# Shaping a minibinder against ZapB

A helix offers a binder no deep pocket. This site presents exposed leucines and isoleucines interspersed with charged and polar side chains, so the chemical problem is to cover the oily patches while accommodating their neighbors. The target is the cell division protein ZapB from Bacteroidota, and the binder has 90 residues in three helices. All structures and binding effects here are computed, and none is measured in a laboratory.

Target sequence: MQEIQLLSEKLDVLLSKYESVKAENKRLKATVAEQSQSLEALNGQLASLEQQMMSFQTNKSQSGEEEKEAMRKQLDTVISEIDKILHTLND

Starting binder: MSRRVKRLIIRALRRMRRSARDAARNVTKLRPTRRDKRIARRFADAFNRNADDLERIVRNSPDLGGYRERLKALIKKMRLFARFFKALAS

Predicted structure:
């Protein structure tokens, strides 16, 4: 039994583990970036919706049809965001 | 995140999505009639129930990672939708 063969096998395992960790690090960094972008989008949409509701409640100069159409668009947007989150939760 | 918590979140999100889809199909058709005000009130109640369900999951789940703040933002959105439809029902 040669000690050089054992050392060579251990080095191969170490290199394989290094590459695996490097790939996982890259994947995790991409995941963090995606989550940050999604959160920023949701917060921006939330701020827009809050402003829309304040205008709706305090100033009734706009027609009810305009406000309903704006709300329909907000509902469509939240559906899209929910789908994105569901996609990341499904393997 | 545990497999059980993940399934609870998926179910809650699917209910939210269903409520949002139903409301989106109907919101521009709602008139200030007694019938349509009852429909608007049902939407408001559904959005509040959706928010309550997800809020309970978030409160009871210690490690949601990057999902925690996103789910909290959705809860707030559901509450605002409920407020809008409640105003339509008044």

Each round makes its swaps in the running best, which is replaced only when a variant is predicted to be better.

## Helices 1 and 3 along the hydrophobic surface

Round 1 swaps A to V at position 73 in helix 3, where alanine only grazes the target's L42, N43 and L46. Is this a better binder than the starting design?

Prediction: Yes, it is better, and it becomes the running best. Valine settles against L42 and L46, its extra methyl groups probably filling space that alanine leaves open. The binder's K77 loses a hydrogen bond to the target's Q45.

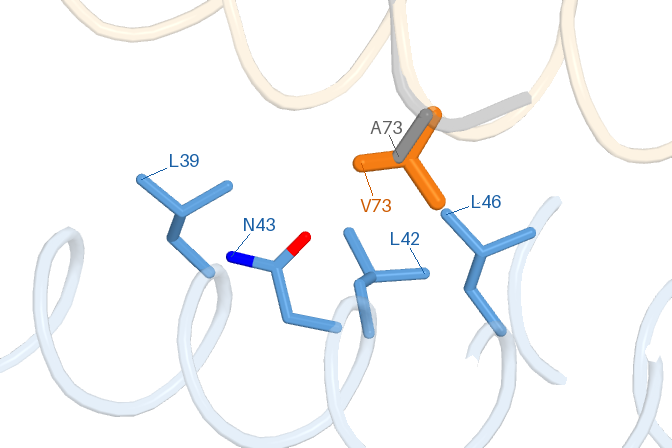
A to V at position 73 beside target L39, L42, N43 and L46, with the old side chain gray, the new one orange and target residues blue. Here and below, any dashes link polar atoms that lie close in one sampled model; a bond that most other predictions lack is treated as absent in the text.

Round 2 swaps I to E at position 10 in helix 1, where isoleucine rests on the target's L86 and L89. What should this do to binding strength, if anything?

Prediction: Probably weaken it. Glutamate keeps only L86, and a charged group is likely a poor cover for two leucines.

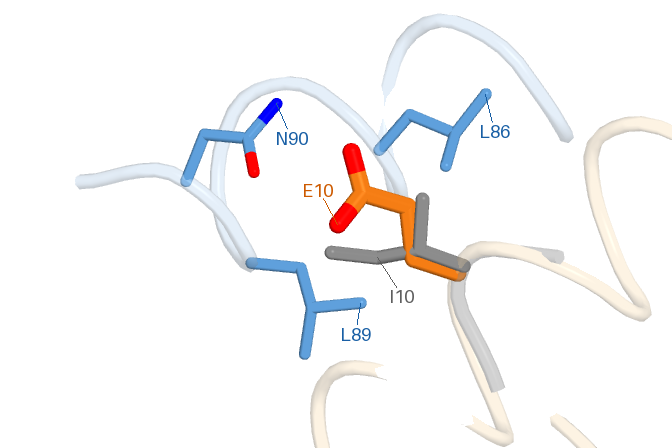
I to E at position 10, with target L86, L89 and N90.

Round 3 swaps A to E at position 24 and Y to F at position 67. The alanine touches the target's L75, while the tyrosine lies on I85 and L89 and hydrogen-bonds to T88. Should this variant bind worse than the running best?

Prediction: Yes, worse. Glutamate forms a salt bridge with the target's R72 but sits near the like-charged D76. Phenylalanine touches all three of tyrosine's partners without the hydrogen bond. Either swap could be responsible.

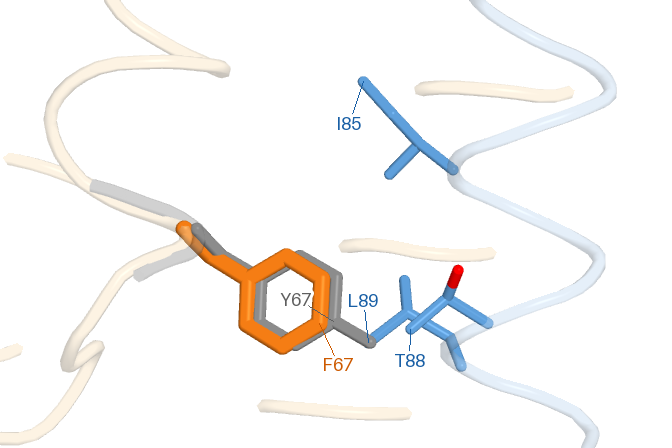
Y to F at position 67, with target I85, T88 and L89.

Round 4 swaps A to L at position 23, where alanine meets the target's L75. Will the target be bound less tightly?

Prediction: Yes, less tightly. Leucine reaches no new partner, and helix 3 loses contacts with the target's E50, V78 and E81. The added bulk may disturb a close fit.

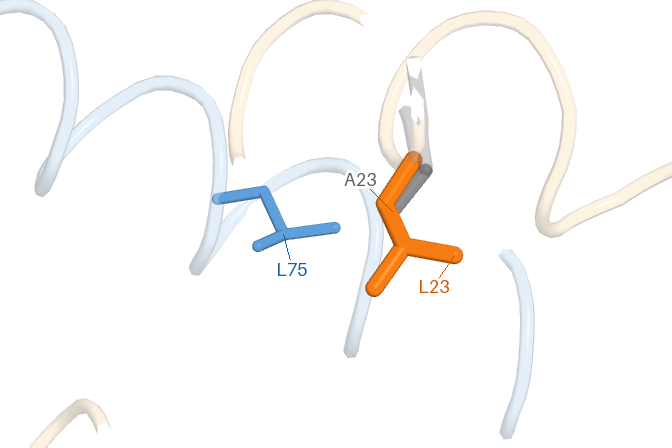
A to L at position 23, with target L75.

Round 5 swaps I to V at position 10, the isoleucine on the target's L86 and L89. Which should bind more strongly, the variant or the running best?

Prediction: Neither; they look equivalent, so isoleucine stays. Valine reaches both leucines, suggesting that a slightly smaller hydrophobic group is enough.

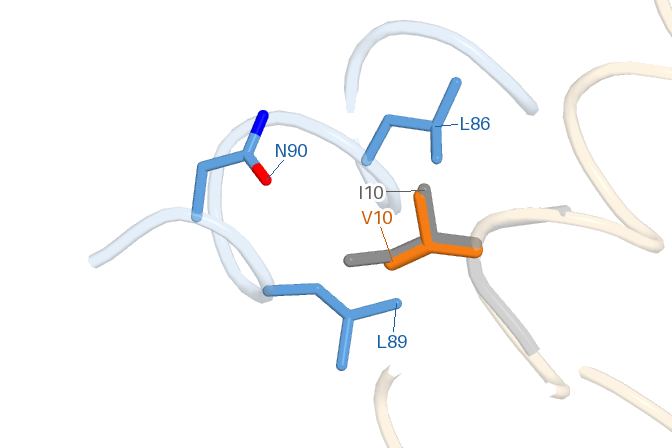
I to V at position 10, with target L86, L89 and N90.

Round 6 swaps R to I at position 70, where arginine lies along the target's L39 and L42. Is this expected to enhance or reduce affinity?

Prediction: Neither. Isoleucine touches the target's Q35, L39 and I85, while the binder's Y67 loses its contact with I85 and its hydrogen bond to T88. Gains and losses may cancel.

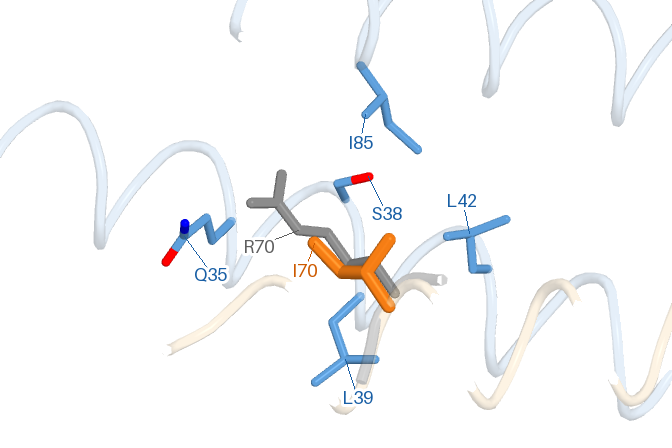
R to I at position 70, with target Q35, S38, L39, L42 and I85.

## Helix 2 and the contacts of helix 3

Round 7 swaps F to D at position 47 in helix 2, where phenylalanine leans on the target's L75. Is this a better binder than the running best?

Prediction: No, it is poorer. Aspartate makes no lasting contact with the target. Losing the ring probably leaves L75 less covered and may loosen the binder's own packing.

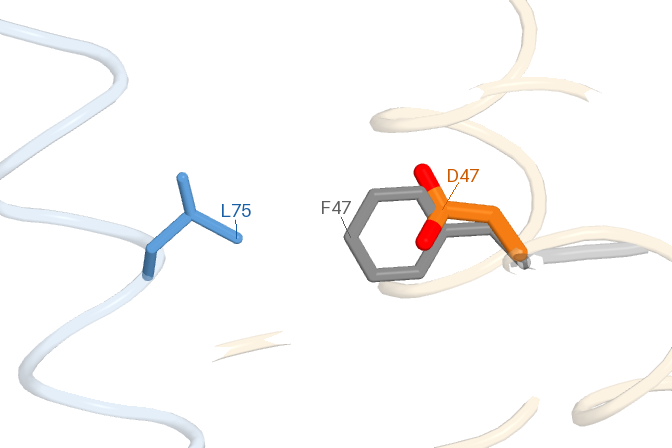
F to D at position 47, with target L75.

Round 8 swaps Y to H at position 67, where tyrosine covers the target's I85 and L89 and hydrogen-bonds to T88. What would you expect this to do to binding?

Prediction: Probably weaken it. Histidine touches T88 and L89 but gives up I85 and the hydrogen bond. Although other binder residues move onto I85, a smaller, more polar ring seems less suited to this patch.

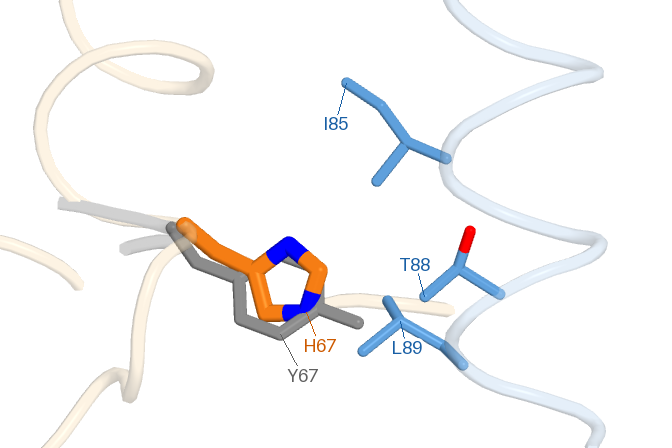
Y to H at position 67, with target I85, T88 and L89.

Round 9 swaps Y to F at position 67 and K to L at position 77. The tyrosine meets the target's I85, T88 and L89; the lysine lies against Q45, L46, L49 and V78 and forms a salt bridge with E81. Should the pair bind worse than the running best?

Prediction: No, about the same, and neither swap is kept. Phenylalanine retains its neighbors but no hydrogen bond, and leucine keeps Q45, L46 and L49. The lost polar links may be dispensable, or one swap may offset the other.

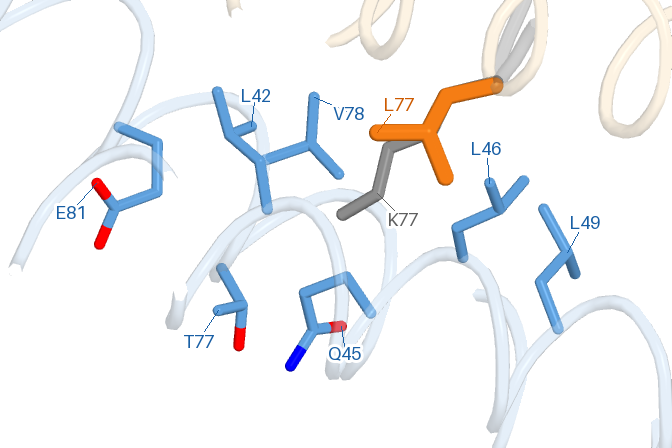
K to L at position 77, with target L42, Q45, L46, L49, T77, V78 and E81.

Round 10 swaps D to N at position 53 and K to N at position 77. The aspartate has no stable target contact, while the lysine touches the target's Q45, L46, L49, V78 and E81. Will the target be bound less tightly?

Prediction: Yes, less tightly. Position 53 still makes no contact, and the binder's N77 keeps only L46 and V78. A short polar side chain among leucines is the likelier cause, though the pairing leaves this uncertain.

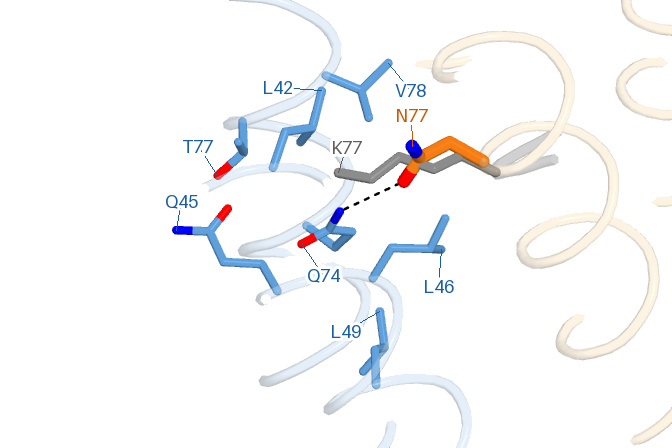
K to N at position 77, with target L42, Q45, L46, L49, Q74, T77 and V78.

## Around the target's L75 to L89

Round 11 swaps L to A at position 13 and F to L at position 47. The leucine spans the target's I82, I85 and L86, and the phenylalanine touches L75. Which should bind more strongly, the variant or the running best?

Prediction: The running best. Alanine reaches only L86, and the new leucine has no persistent target contact. Both swaps shrink hydrophobic side chains, so either could explain the loss.

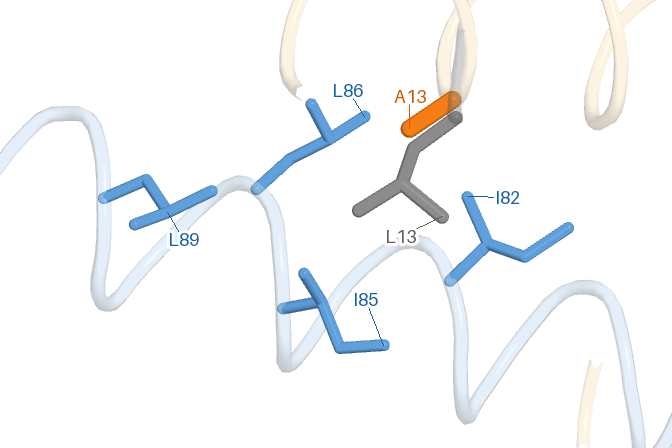
L to A at position 13, with target I82, I85, L86 and L89.

Round 12 swaps I to R at position 10 and R to K at position 21. The isoleucine sits on the target's L86 and L89, and the arginine on I79. Is the pair expected to enhance or reduce affinity?

Prediction: Reduce it. Both positions keep their partners, and the binder's R10 hydrogen-bonds to the backbone of L89, but its K6 loses that same bond and its packing there. As with glutamate, charge at position 10 may be unwelcome, though the second swap could contribute.

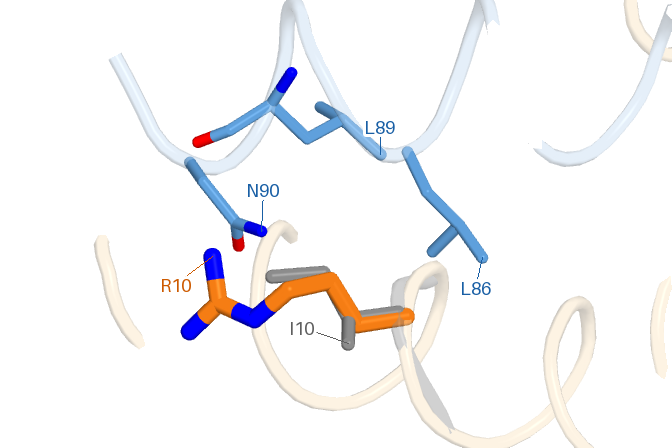
I to R at position 10, with target L86, L89 and N90.

Round 13 swaps G to L at position 66 and R to T at position 70. The loop glycine just brushes the target's Q35, and the arginine lies on L39 and L42. Is this a better binder than the running best?

Prediction: No, they are on par. Leucine rests on Q35 and threonine on L42 and I85, while the binder's Y67 loses I85 and its hydrogen bond to T88. This looks like an even trade.

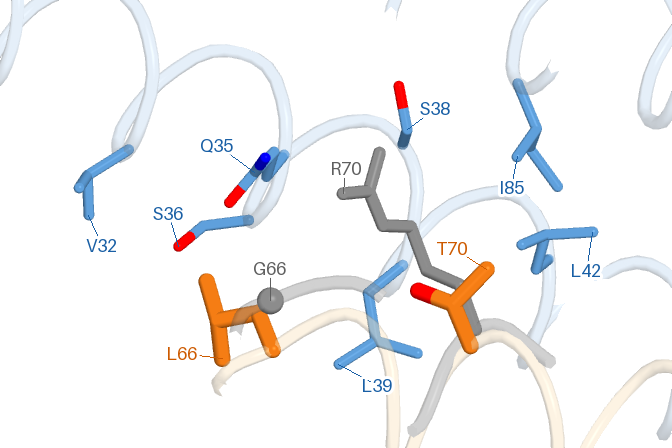
R to T at position 70 and G to L at position 66, with target V32, Q35, S36, S38, L39, L42 and I85.

Round 14 swaps L to V at position 13, where leucine bridges the target's I82, I85 and L86. What should happen to binding strength?

Prediction: It probably weakens. Valine keeps I82 and L86 but misses I85, as does the binder's Y67 now. Unlike position 10, this position seems to need the longer side chain.

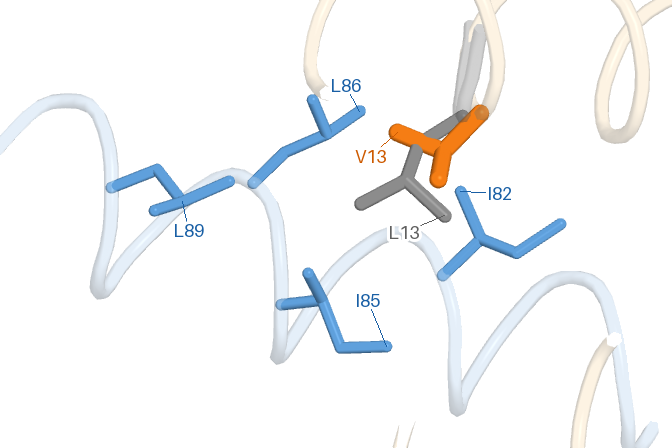
L to V at position 13, with target I82, I85, L86 and L89.

Round 15 swaps A to L at position 20 and R to Q at position 70. The alanine touches the target's I79, and the arginine L39 and L42. Should this variant bind worse than the running best?

Prediction: Yes, worse. Leucine adds V78 and glutamine keeps only L42, while the binder's A23 and M78 lose hold of the target's L75 and V78, respectively. Since position 70 tolerates other replacements, crowding at 20 is plausible but unproven.

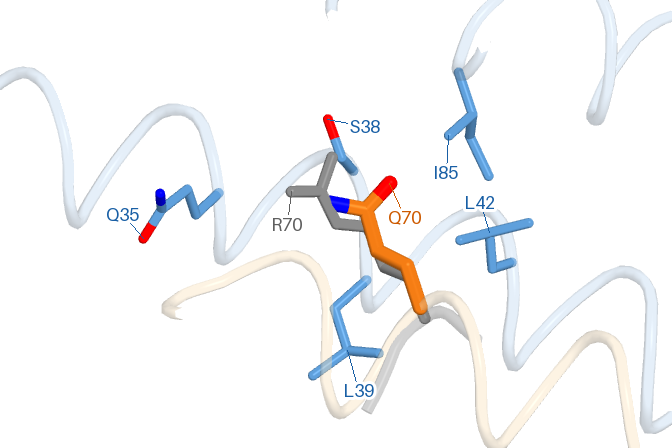
R to Q at position 70, with target Q35, S38, L39, L42 and I85.

## Helix 3 and the start of helix 1

Round 16 swaps F to I at position 84, where phenylalanine nestles among the target's M53, F56, K68 and M71. Will the target be bound less tightly?

Prediction: Yes, less tightly. Isoleucine keeps the methionines and F56 but loses K68, as does the binder's V27. A broad, flat ring probably fills this space better.

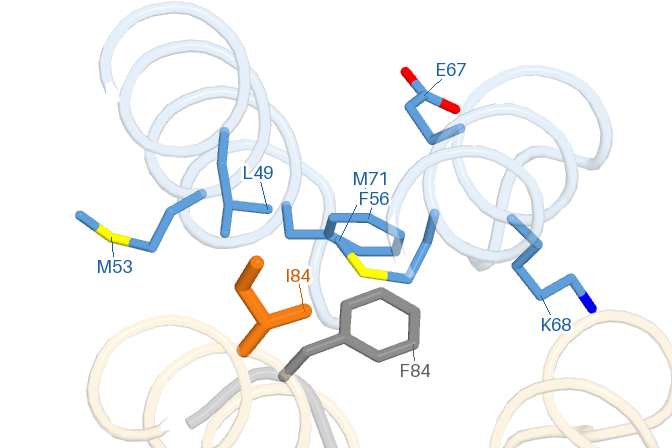
F to I at position 84, with target L49, M53, F56, E67, K68 and M71.

Round 17 swaps V to T at position 5 and K to I at position 77. The valine has no regular target contact; the lysine lies against the target's Q45, L46, L49 and V78 and pairs with E81. Which should bind more strongly, the variant or the running best?

Prediction: The variant appears stronger and becomes the running best, carrying both swaps. Threonine stays off the target, and isoleucine covers Q45, L46 and L49 without a salt bridge. A hydrophobic side chain may suit these leucines, but leucine makes the same contacts in round 9 with no net gain. Contacts alone do not explain the difference, and neither swap can take sole credit.

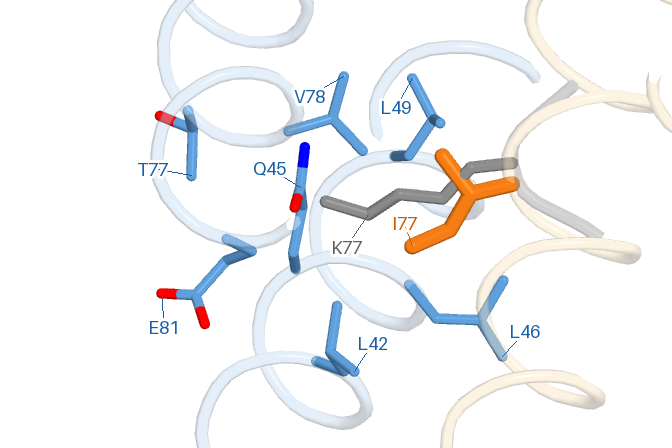
K to I at position 77, with target L42, Q45, L46, L49, T77, V78 and E81.

Round 18 swaps R to P at position 83, where arginine skims the target's M53 and Q57. Is this expected to enhance or reduce affinity?

Prediction: Neither, so arginine stays. Proline rests against M53. It usually strains a helix, but that cost may be small this close to the chain's end.

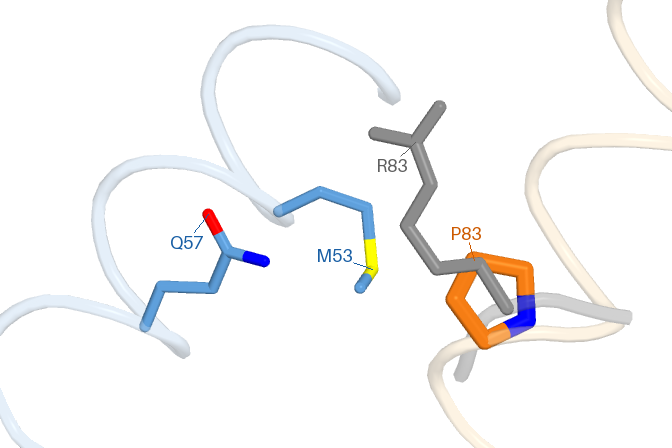
R to P at position 83, with target M53 and Q57.

Round 19 swaps K to P at position 6 and E to Y at position 69. The lysine touches the target's L89 and hydrogen-bonds to its backbone, and the glutamate lies on L39. Is this a better binder than the running best?

Prediction: No, they are on par, and neither swap is kept. Proline loses L89, while tyrosine stays on L39. These peripheral contacts may matter little, or the effects may cancel.

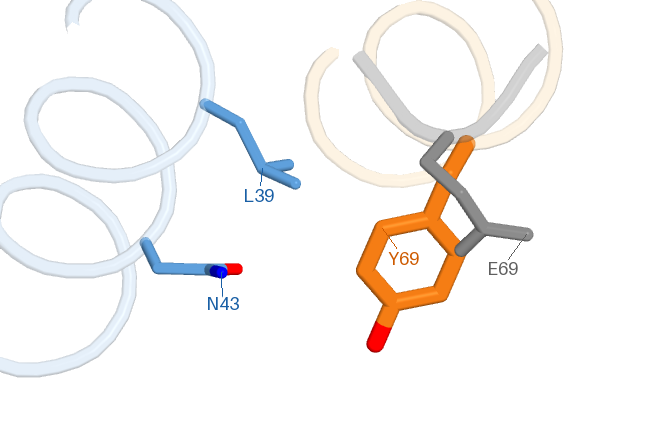
E to Y at position 69, with target L39 and N43.

## The whole interface

The overall best is the round 17 design, carrying V to T at position 5, A to V at position 73 and K to I at position 77. It is predicted to bind far better than the start, with a confidently modelled interface.

Final binder: MSRRTKRLIIRALRRMRRSARDAARNVTKLRPTRRDKRIARRFADAFNRNADDLERIVRNSPDLGGYRERLKVLIKIMRLFARFFKALAS

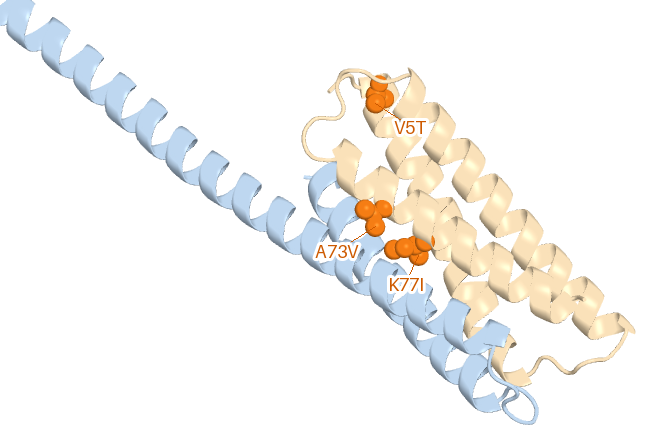
The final complex, with the target pale blue, the binder pale orange and side chains that differ from the start as orange spheres.

The predictions favor hydrophobic cover sized to each position. On helix 3, that means valine at 73 against the target's L42 and L46, probably isoleucine at 77 against L46 and L49, and phenylalanine at 84 among M53, F56 and M71. The binder's F81, never varied, also spans the target's L49, M71, L75 and V78. Around the target's I85 to L89, the predictions favor isoleucine or valine at 10, leucine at 13 and a large aromatic ring at 67. Near the target's L75, they favor phenylalanine at 47 and a small alanine at 23.

Positions 70 and 83 look more forgiving. The changes to avoid, by these predictions, are charge at 10 or 47, histidine at 67, smaller side chains at 13 or 84 and extra bulk at 23. Paired swaps also cast doubt on leucine at 20, glutamate at 24 and asparagine at 77.